Client: The target is an alpha/beta hydrolase from Bacteroidota, with this sequence: MDEGYNVYAADWRGYGKSTGSPNYRGVLEDTEVAFKDFLDKTKTDSLKHIVYGMSLGGQLAIKITMDNQEHVDALVLDSALESAQKIAIDYAPFEFLKNRARHHPESFNQLYVGSRDIKSIRNIPKLIIHSANDLQVSISHGENLFKNANEPKTFWKTETSHIMTLRDEPKEAIKRINRLIQ

The starting minibinder is: MASEITKEAINAAIEQDENDSASVRKVKIWLSVVVDNSDQITKEYIEDVRASFEEQENDEDVIDLLDRIIEEF

Consultant: All the structures and binding outcomes here come from prediction, and none has been measured.

Client: Binder Val27 and Val34, in helix 2, only graze the target, the former at Pro93 and Phe94, the latter at Ala88. Would you expect V27Y/V34W to help the binder engage?

Consultant: No, it is predicted to hinder engagement severely. This candidate has no reliably modelled pose, so there are no contacts to interpret. One or both large rings may simply not fit.

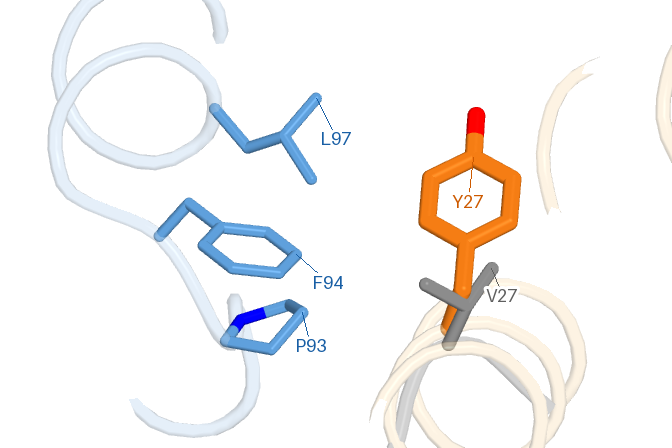
V27Y near target Pro93, Phe94 and Leu97, with the old side chain gray, the new one orange and target residues blue. These views use one predicted model apiece and draw its polar contacts as dashes; the description keeps to bonds found in a majority of the models.

Client: Binder Trp30, in helix 2, lies against target Tyr91, Ala92, Pro93 and Leu97, while the binder's loop residue Gln40 brushes target Ser107. Would W30F/Q40E raise or lower binding?

Consultant: Lower it, the predictions say. Phe30 keeps those partners and adds target Ala88, but Glu40 makes no lasting contact, and binder Asp39 loses its hydrogen bond to the target's Tyr24 backbone. Either the smaller ring or the added charge could be responsible.

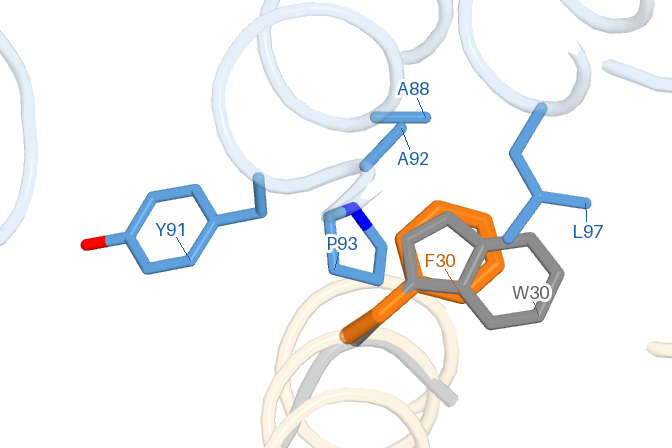
W30F among target Ala88, Tyr91, Ala92, Pro93 and Leu97.

Client: Binder Gln56, in helix 3, rests on target Phe96. Would you keep Q56W or drop it?

Consultant: Drop it; predicted binding suffers. Trp56 still meets Phe96, and binder Glu57 now reaches target Phe94, so the contacts don't explain the decline.

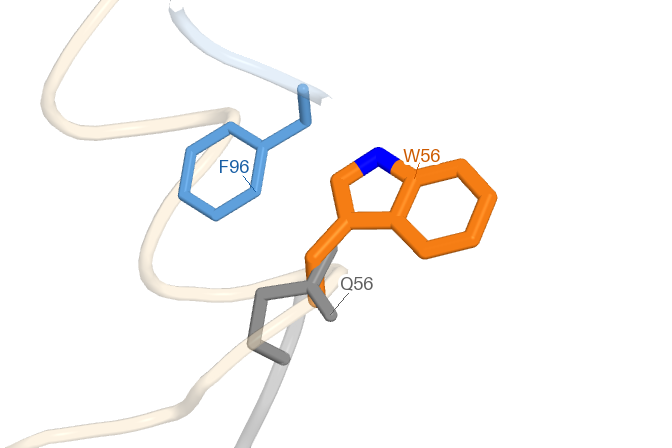
Q56W beside target Phe96.

Client: In helix 2, binder Lys26 touches target Pro93. Binder Asn37 touches target Ala84 and Ile87, and its backbone hydrogen-bonds to target Tyr24. With K26R/N37E, would the binder hold on more firmly?

Consultant: Yes, more firmly as modelled, making this the best design so far. The pose shifts: Arg26 hydrogen-bonds to the target's Asp90 backbone and lies against its Tyr91. Glu37 keeps Ala84 and pairs backbone to backbone with target Asn109, with further hydrogen bonding to that residue. Binder Val33 trades Tyr91 for target Ala84 and Ala88. The new polar links may anchor both ends of this stretch of helix, though neither mutation can be credited alone.

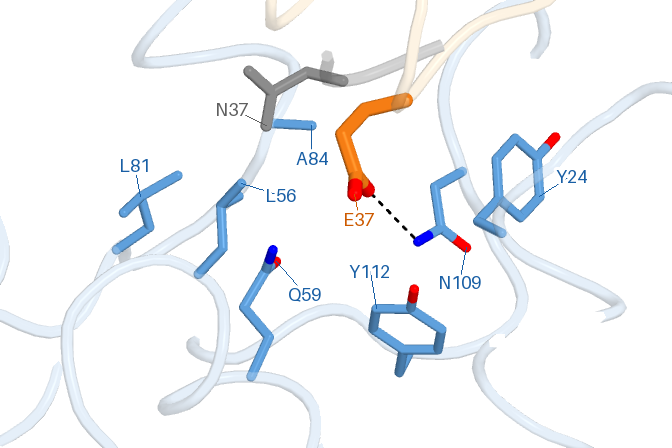
N37E with target residues including Tyr24, Ala84 and Asn109.

Client: In that design, binder Phe53 of helix 3 sits against target Pro93 and Phe94. Is F53Q likely to hurt the interaction?

Consultant: Yes, it is predicted to hurt. Gln53 only skims Phe94, and binder Glu37 loses a hydrogen bond to target Asn109, despite new backbone bonds to target Tyr24. A flexible polar amide probably covers this hydrophobic loop less well than a nonpolar ring.

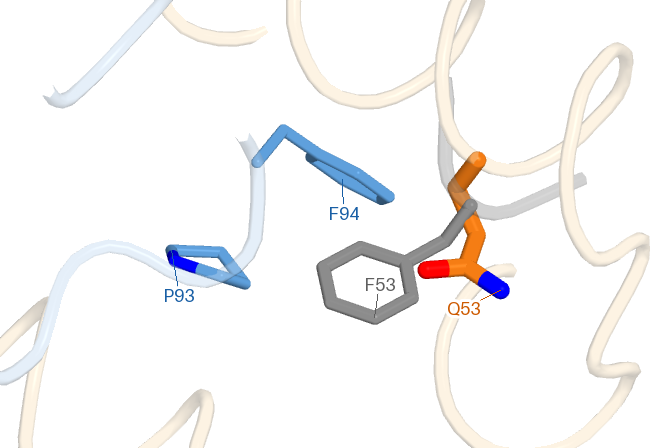
F53Q beside target Pro93 and Phe94.

Client: Also in helix 3, binder Asp48 now has no consistent partner, and Ser52 touches target Phe94 and Phe96. Give me a call on D48E/S52A: keep, cut, or indifferent?

Consultant: Keep; predicted binding improves, and both mutations carry forward. Glu48 forms a salt bridge with target Arg100 and leans on Phe96, while Ala52 retains both rings. The longer acid plausibly reaches the arginine more easily, and a methyl may suit aromatic neighbours better than a hydroxyl. Their separate shares are unknown.

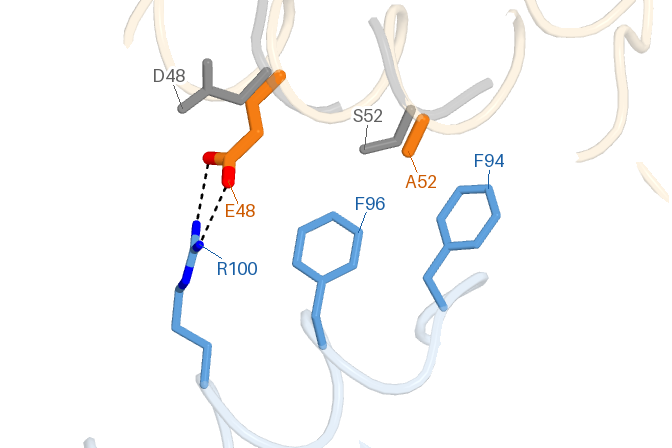
D48E/S52A with target Phe94, Phe96 and Arg100.

Client: Binder Glu4, in helix 1, grazes target Ser18 and Thr19, and binder Ala52 sits on those same rings. Would you expect E4Q/A52V to help?

Consultant: No, modelled engagement seems unaffected, so neither is adopted. Gln4 merely brushes target Gly16 and Asn23. Val52 keeps target Phe94 and Phe96, while binder Gln56 loses Phe94. The extra bulk appears to offer little.

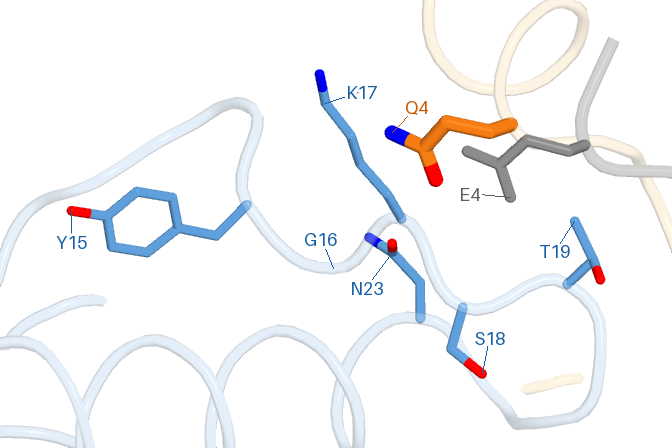
E4Q near target residues including Gly16, Ser18, Thr19 and Asn23.

Client: Binder Glu37 touches target Leu56 and Ala84 and bonds to target Asn109. Binder Val49, in helix 3, meets target Leu97. Relative to the best design so far, would E37N/V49L raise or lower binding?

Consultant: It is expected to lower it. Asn37 keeps Ala84 and the backbone pairing, but loses Leu56 and the additional bond to Asn109. Leu49 moves to target Phe94, and binder Asp39 and Tyr45 lose links to target Ser107 and Arg100, respectively. Shorter reach at 37, extra bulk at 49, or both may be the cause.

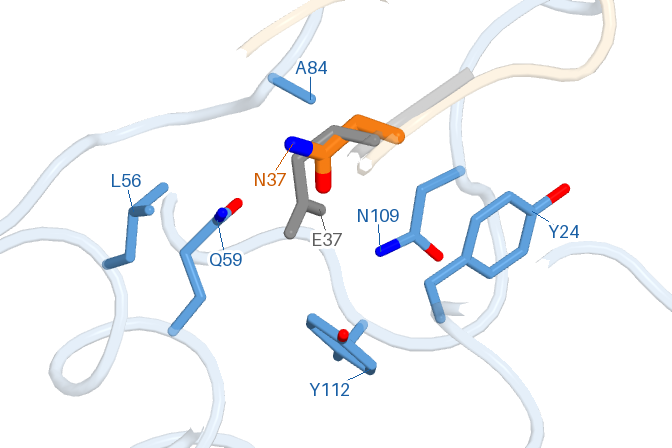
E37N with target residues including Leu56, Ala84 and Asn109.

Client: Binder Gln40 now hydrogen-bonds to target Ser107, and binder Glu48 engages target Phe96 and Arg100. Keep Q40P/E48S or drop it?

Consultant: Drop it; computed binding suffers. Neither new residue stays in contact with the target. Proline lacks glutamine's hydrogen-bonding amide, and serine is short and uncharged, so either loss could matter.

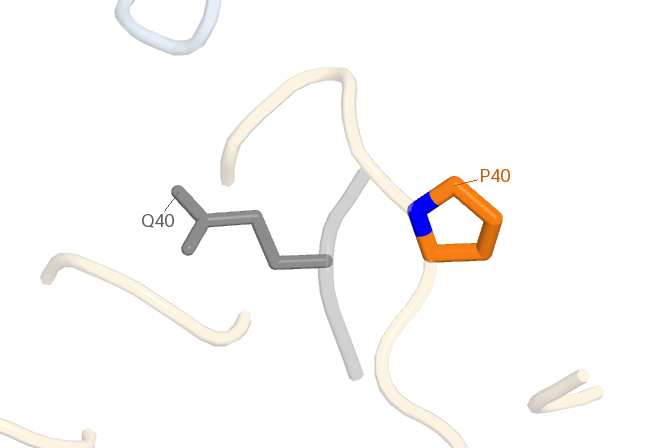
Q40P, with the old binder overlaid on the new pose.

Client: Binder Arg26 contacts target Asp90 and Tyr91, and binder Glu37 contacts target Leu56, Ala84 and Asn109. Would R26Y/E37I give a firmer hold?

Consultant: No, the predicted hold is far weaker. Tyr26 rests on Tyr91 and bonds to its backbone instead of Asp90's. Ile37 touches target Ala84 and Ala88, and its backbone bonds to target Tyr24, leaving Asn109. Binder Trp30 and Val33 both lose Ala88, and Val33 also loses Ala84. Replacing both polar anchors may unsettle the packing between them.

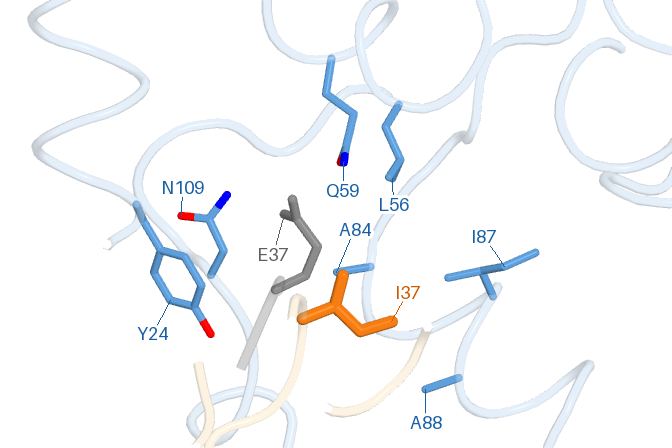
E37I with target residues including Tyr24, Ala84, Ala88 and Asn109.

Client: Binder Gln40 bonds to target Ser107, and binder Tyr45, in helix 3, lies against target Leu97 and Arg100. Is Q40E/Y45F likely to hurt?

Consultant: No, the modelled interaction stays about the same, and the best design so far stands. Glu40 touches Ser107 without the hydrogen bond, and Phe45 keeps only Leu97. That suggests the bond and the tyrosine hydroxyl are dispensable here.

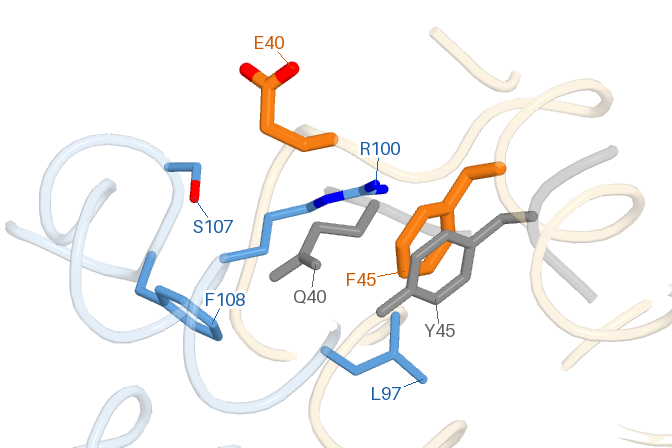
Q40E/Y45F with target Leu97, Arg100, Ser107 and Phe108.

Client: Binder Glu4 skims target Ser18 and Thr19, and binder Phe53 rests against target Pro93 and Phe94. Your call on E4I/F53Y: keep, cut, or indifferent?

Consultant: Cut; predicted binding worsens. Ile4 finds no lasting partner, Tyr53 keeps Pro93 and Phe94, and binder Val33 loses target Ala84. The contacts offer little explanation. The added hydroxyl may suit this nonpolar loop poorly, but the mutation at 4 could also contribute.

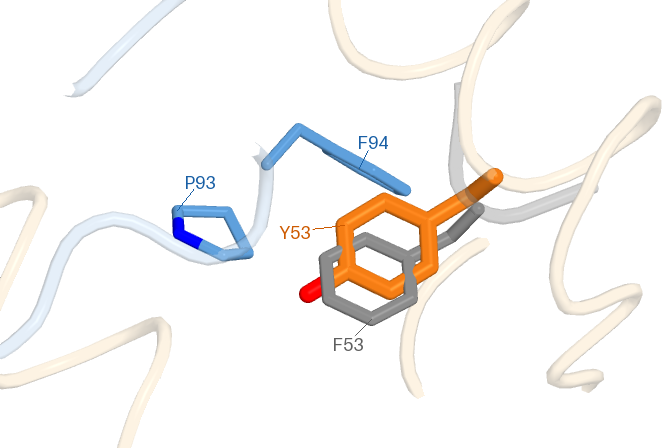
F53Y beside target Pro93 and Phe94.

Client: Binder Arg26 holds the target's Asp90 backbone and Tyr91, while Ser38, in the binder's loop, touches target Phe108. Would you expect R26K/S38K to help?

Consultant: No, this candidate is expected to engage less well. Lys26 loses the hydrogen bond and hardly reaches Tyr91, and Lys38 only grazes target Ser107. Positive charge alone may not replace arginine's flat, hydrogen-bonding head, though the loop mutation could also be to blame.

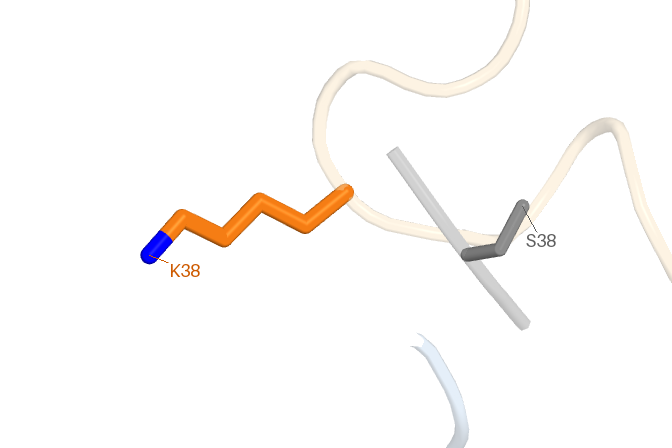
S38K, with the old binder overlaid on the new pose.

Client: Binder Val33, in helix 2, nestles against target Ala84, Ile87 and Ala88, and binder Glu37 meets target Leu56, Ala84 and Asn109. Would V33I/E37R raise or lower binding?

Consultant: Lower it, by prediction. Ile33 exchanges Ala84 for target Tyr91. Arg37 keeps Ala84 and the backbone pairing, but loses Leu56 and the additional Asn109 bond. Binder Gln40 also loses its bond to target Ser107. The charge reversal is a plausible cause, but this pair alone can't establish that.

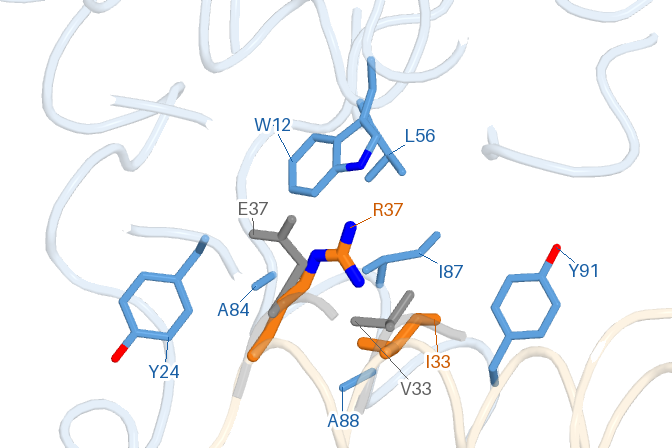
V33I/E37R with target residues including Leu56, Ala84, Ile87, Ala88 and Tyr91.

Client: Starting again from binder Val33 on target Ala84, Ile87 and Ala88, would you keep V33Q or drop it?

Consultant: Drop it; modelled binding suffers. Gln33 retains only Ile87, while binder Gln40 loses its bond to target Ser107 and binder Glu57 leaves target Phe94. This nonpolar patch probably offers an amide little in return for shedding water.

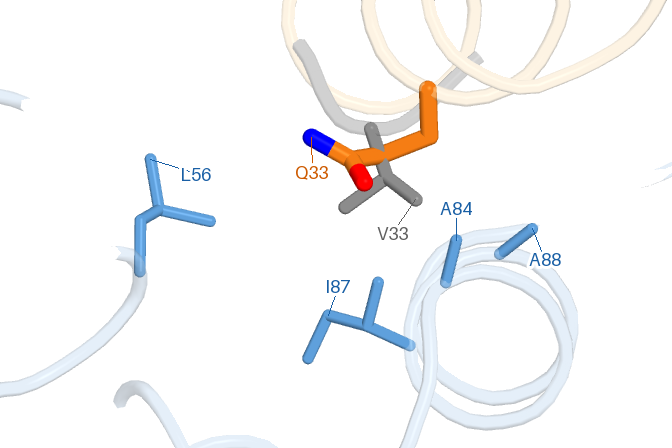
V33Q near target Leu56, Ala84, Ile87 and Ala88.

Client: For the same valine on the same patch, would V33I alone make the binder hold on more firmly?

Consultant: Yes, the predicted hold is firmer, and this becomes the best design so far. Ile33 covers target Ile87, Ala88 and Tyr91, although binder Trp30 loses Ala88. A slightly longer hydrophobic side chain seems to span this surface better. The result also points to E37R as the liability in the earlier pair.

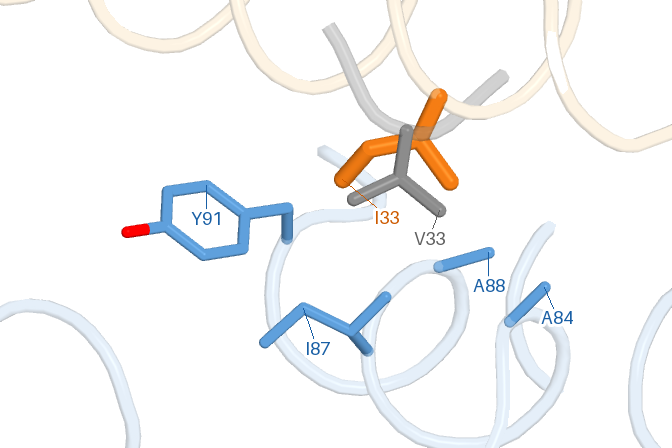
V33I with target Ala84, Ile87, Ala88 and Tyr91.

Client: Binder Asp36, in helix 2, lightly touches target Asn23 and Tyr24. Is D36G likely to hurt the interaction?

Consultant: No, the predicted interaction is about the same, so Asp36 stays. Gly36 pairs backbone to backbone with Tyr24, binder Glu4 bonds to Asn23, and binder Asp39 forms a salt bridge with target Arg25. These gains don't explain the flat result, though glycine's cost to helix stability might offset them.

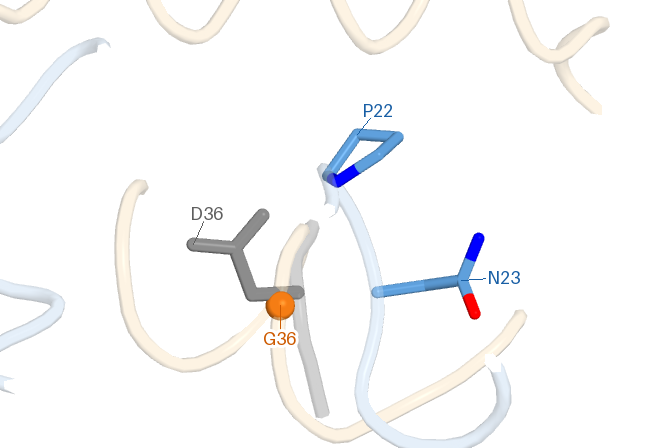
D36G near target Pro22 and Asn23.

Client: Which design is best overall?

Consultant: The one carrying K26R/V33I/N37E/D48E/S52A, which has a confidently modelled interface and is predicted to bind far better than the start. Its sequence is: MASEITKEAINAAIEQDENDSASVRRVKIWLSIVVDESDQITKEYIEEVRAAFEEQENDEDVIDLLDRIIEEF

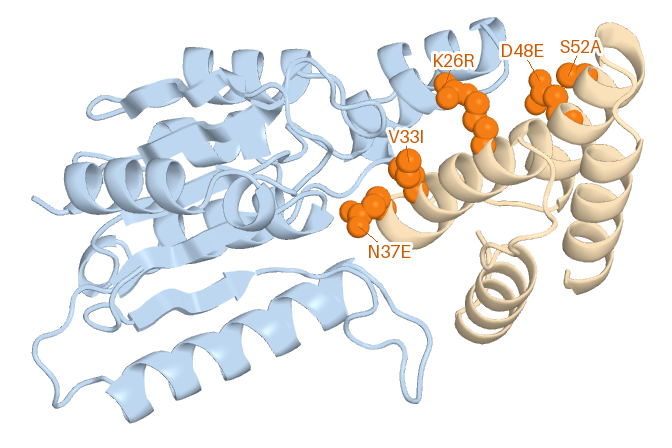
The whole final complex, with the target pale blue, the binder pale orange and side chains that differ from the start as orange spheres.

Client: What does this target want from a binder?

Consultant: The predictions favor a hydrophobic centre with long polar side chains at its edges. On binder helix 2, Ile29, Trp30 and Ile33 cover the target surface around Ile87, Ala88, Tyr91 and Pro93. Position 33 does better with isoleucine than valine. On helix 3, binder Val49, a small Ala52 and a nonpolar, aromatic Phe53 meet target Pro93, Phe94, Phe96 and Leu97, and either tyrosine or phenylalanine seems to serve at 45.

At the edges, the favored designs use binder Arg26 for the target's Asp90 backbone, Glu37 for its Asn109 and Glu48 for its Arg100, although each arrived alongside another mutation. The binder's loop at 38 to 40 lies along target Ser107 and Phe108.

The predictions argue against glutamine at binder positions 33 and 53, arginine at 37, tryptophan at 56, large rings at 27 and 34 together, and possibly tyrosine at 53. Replacing both Arg26 and Glu37 with more hydrophobic residues looks especially costly.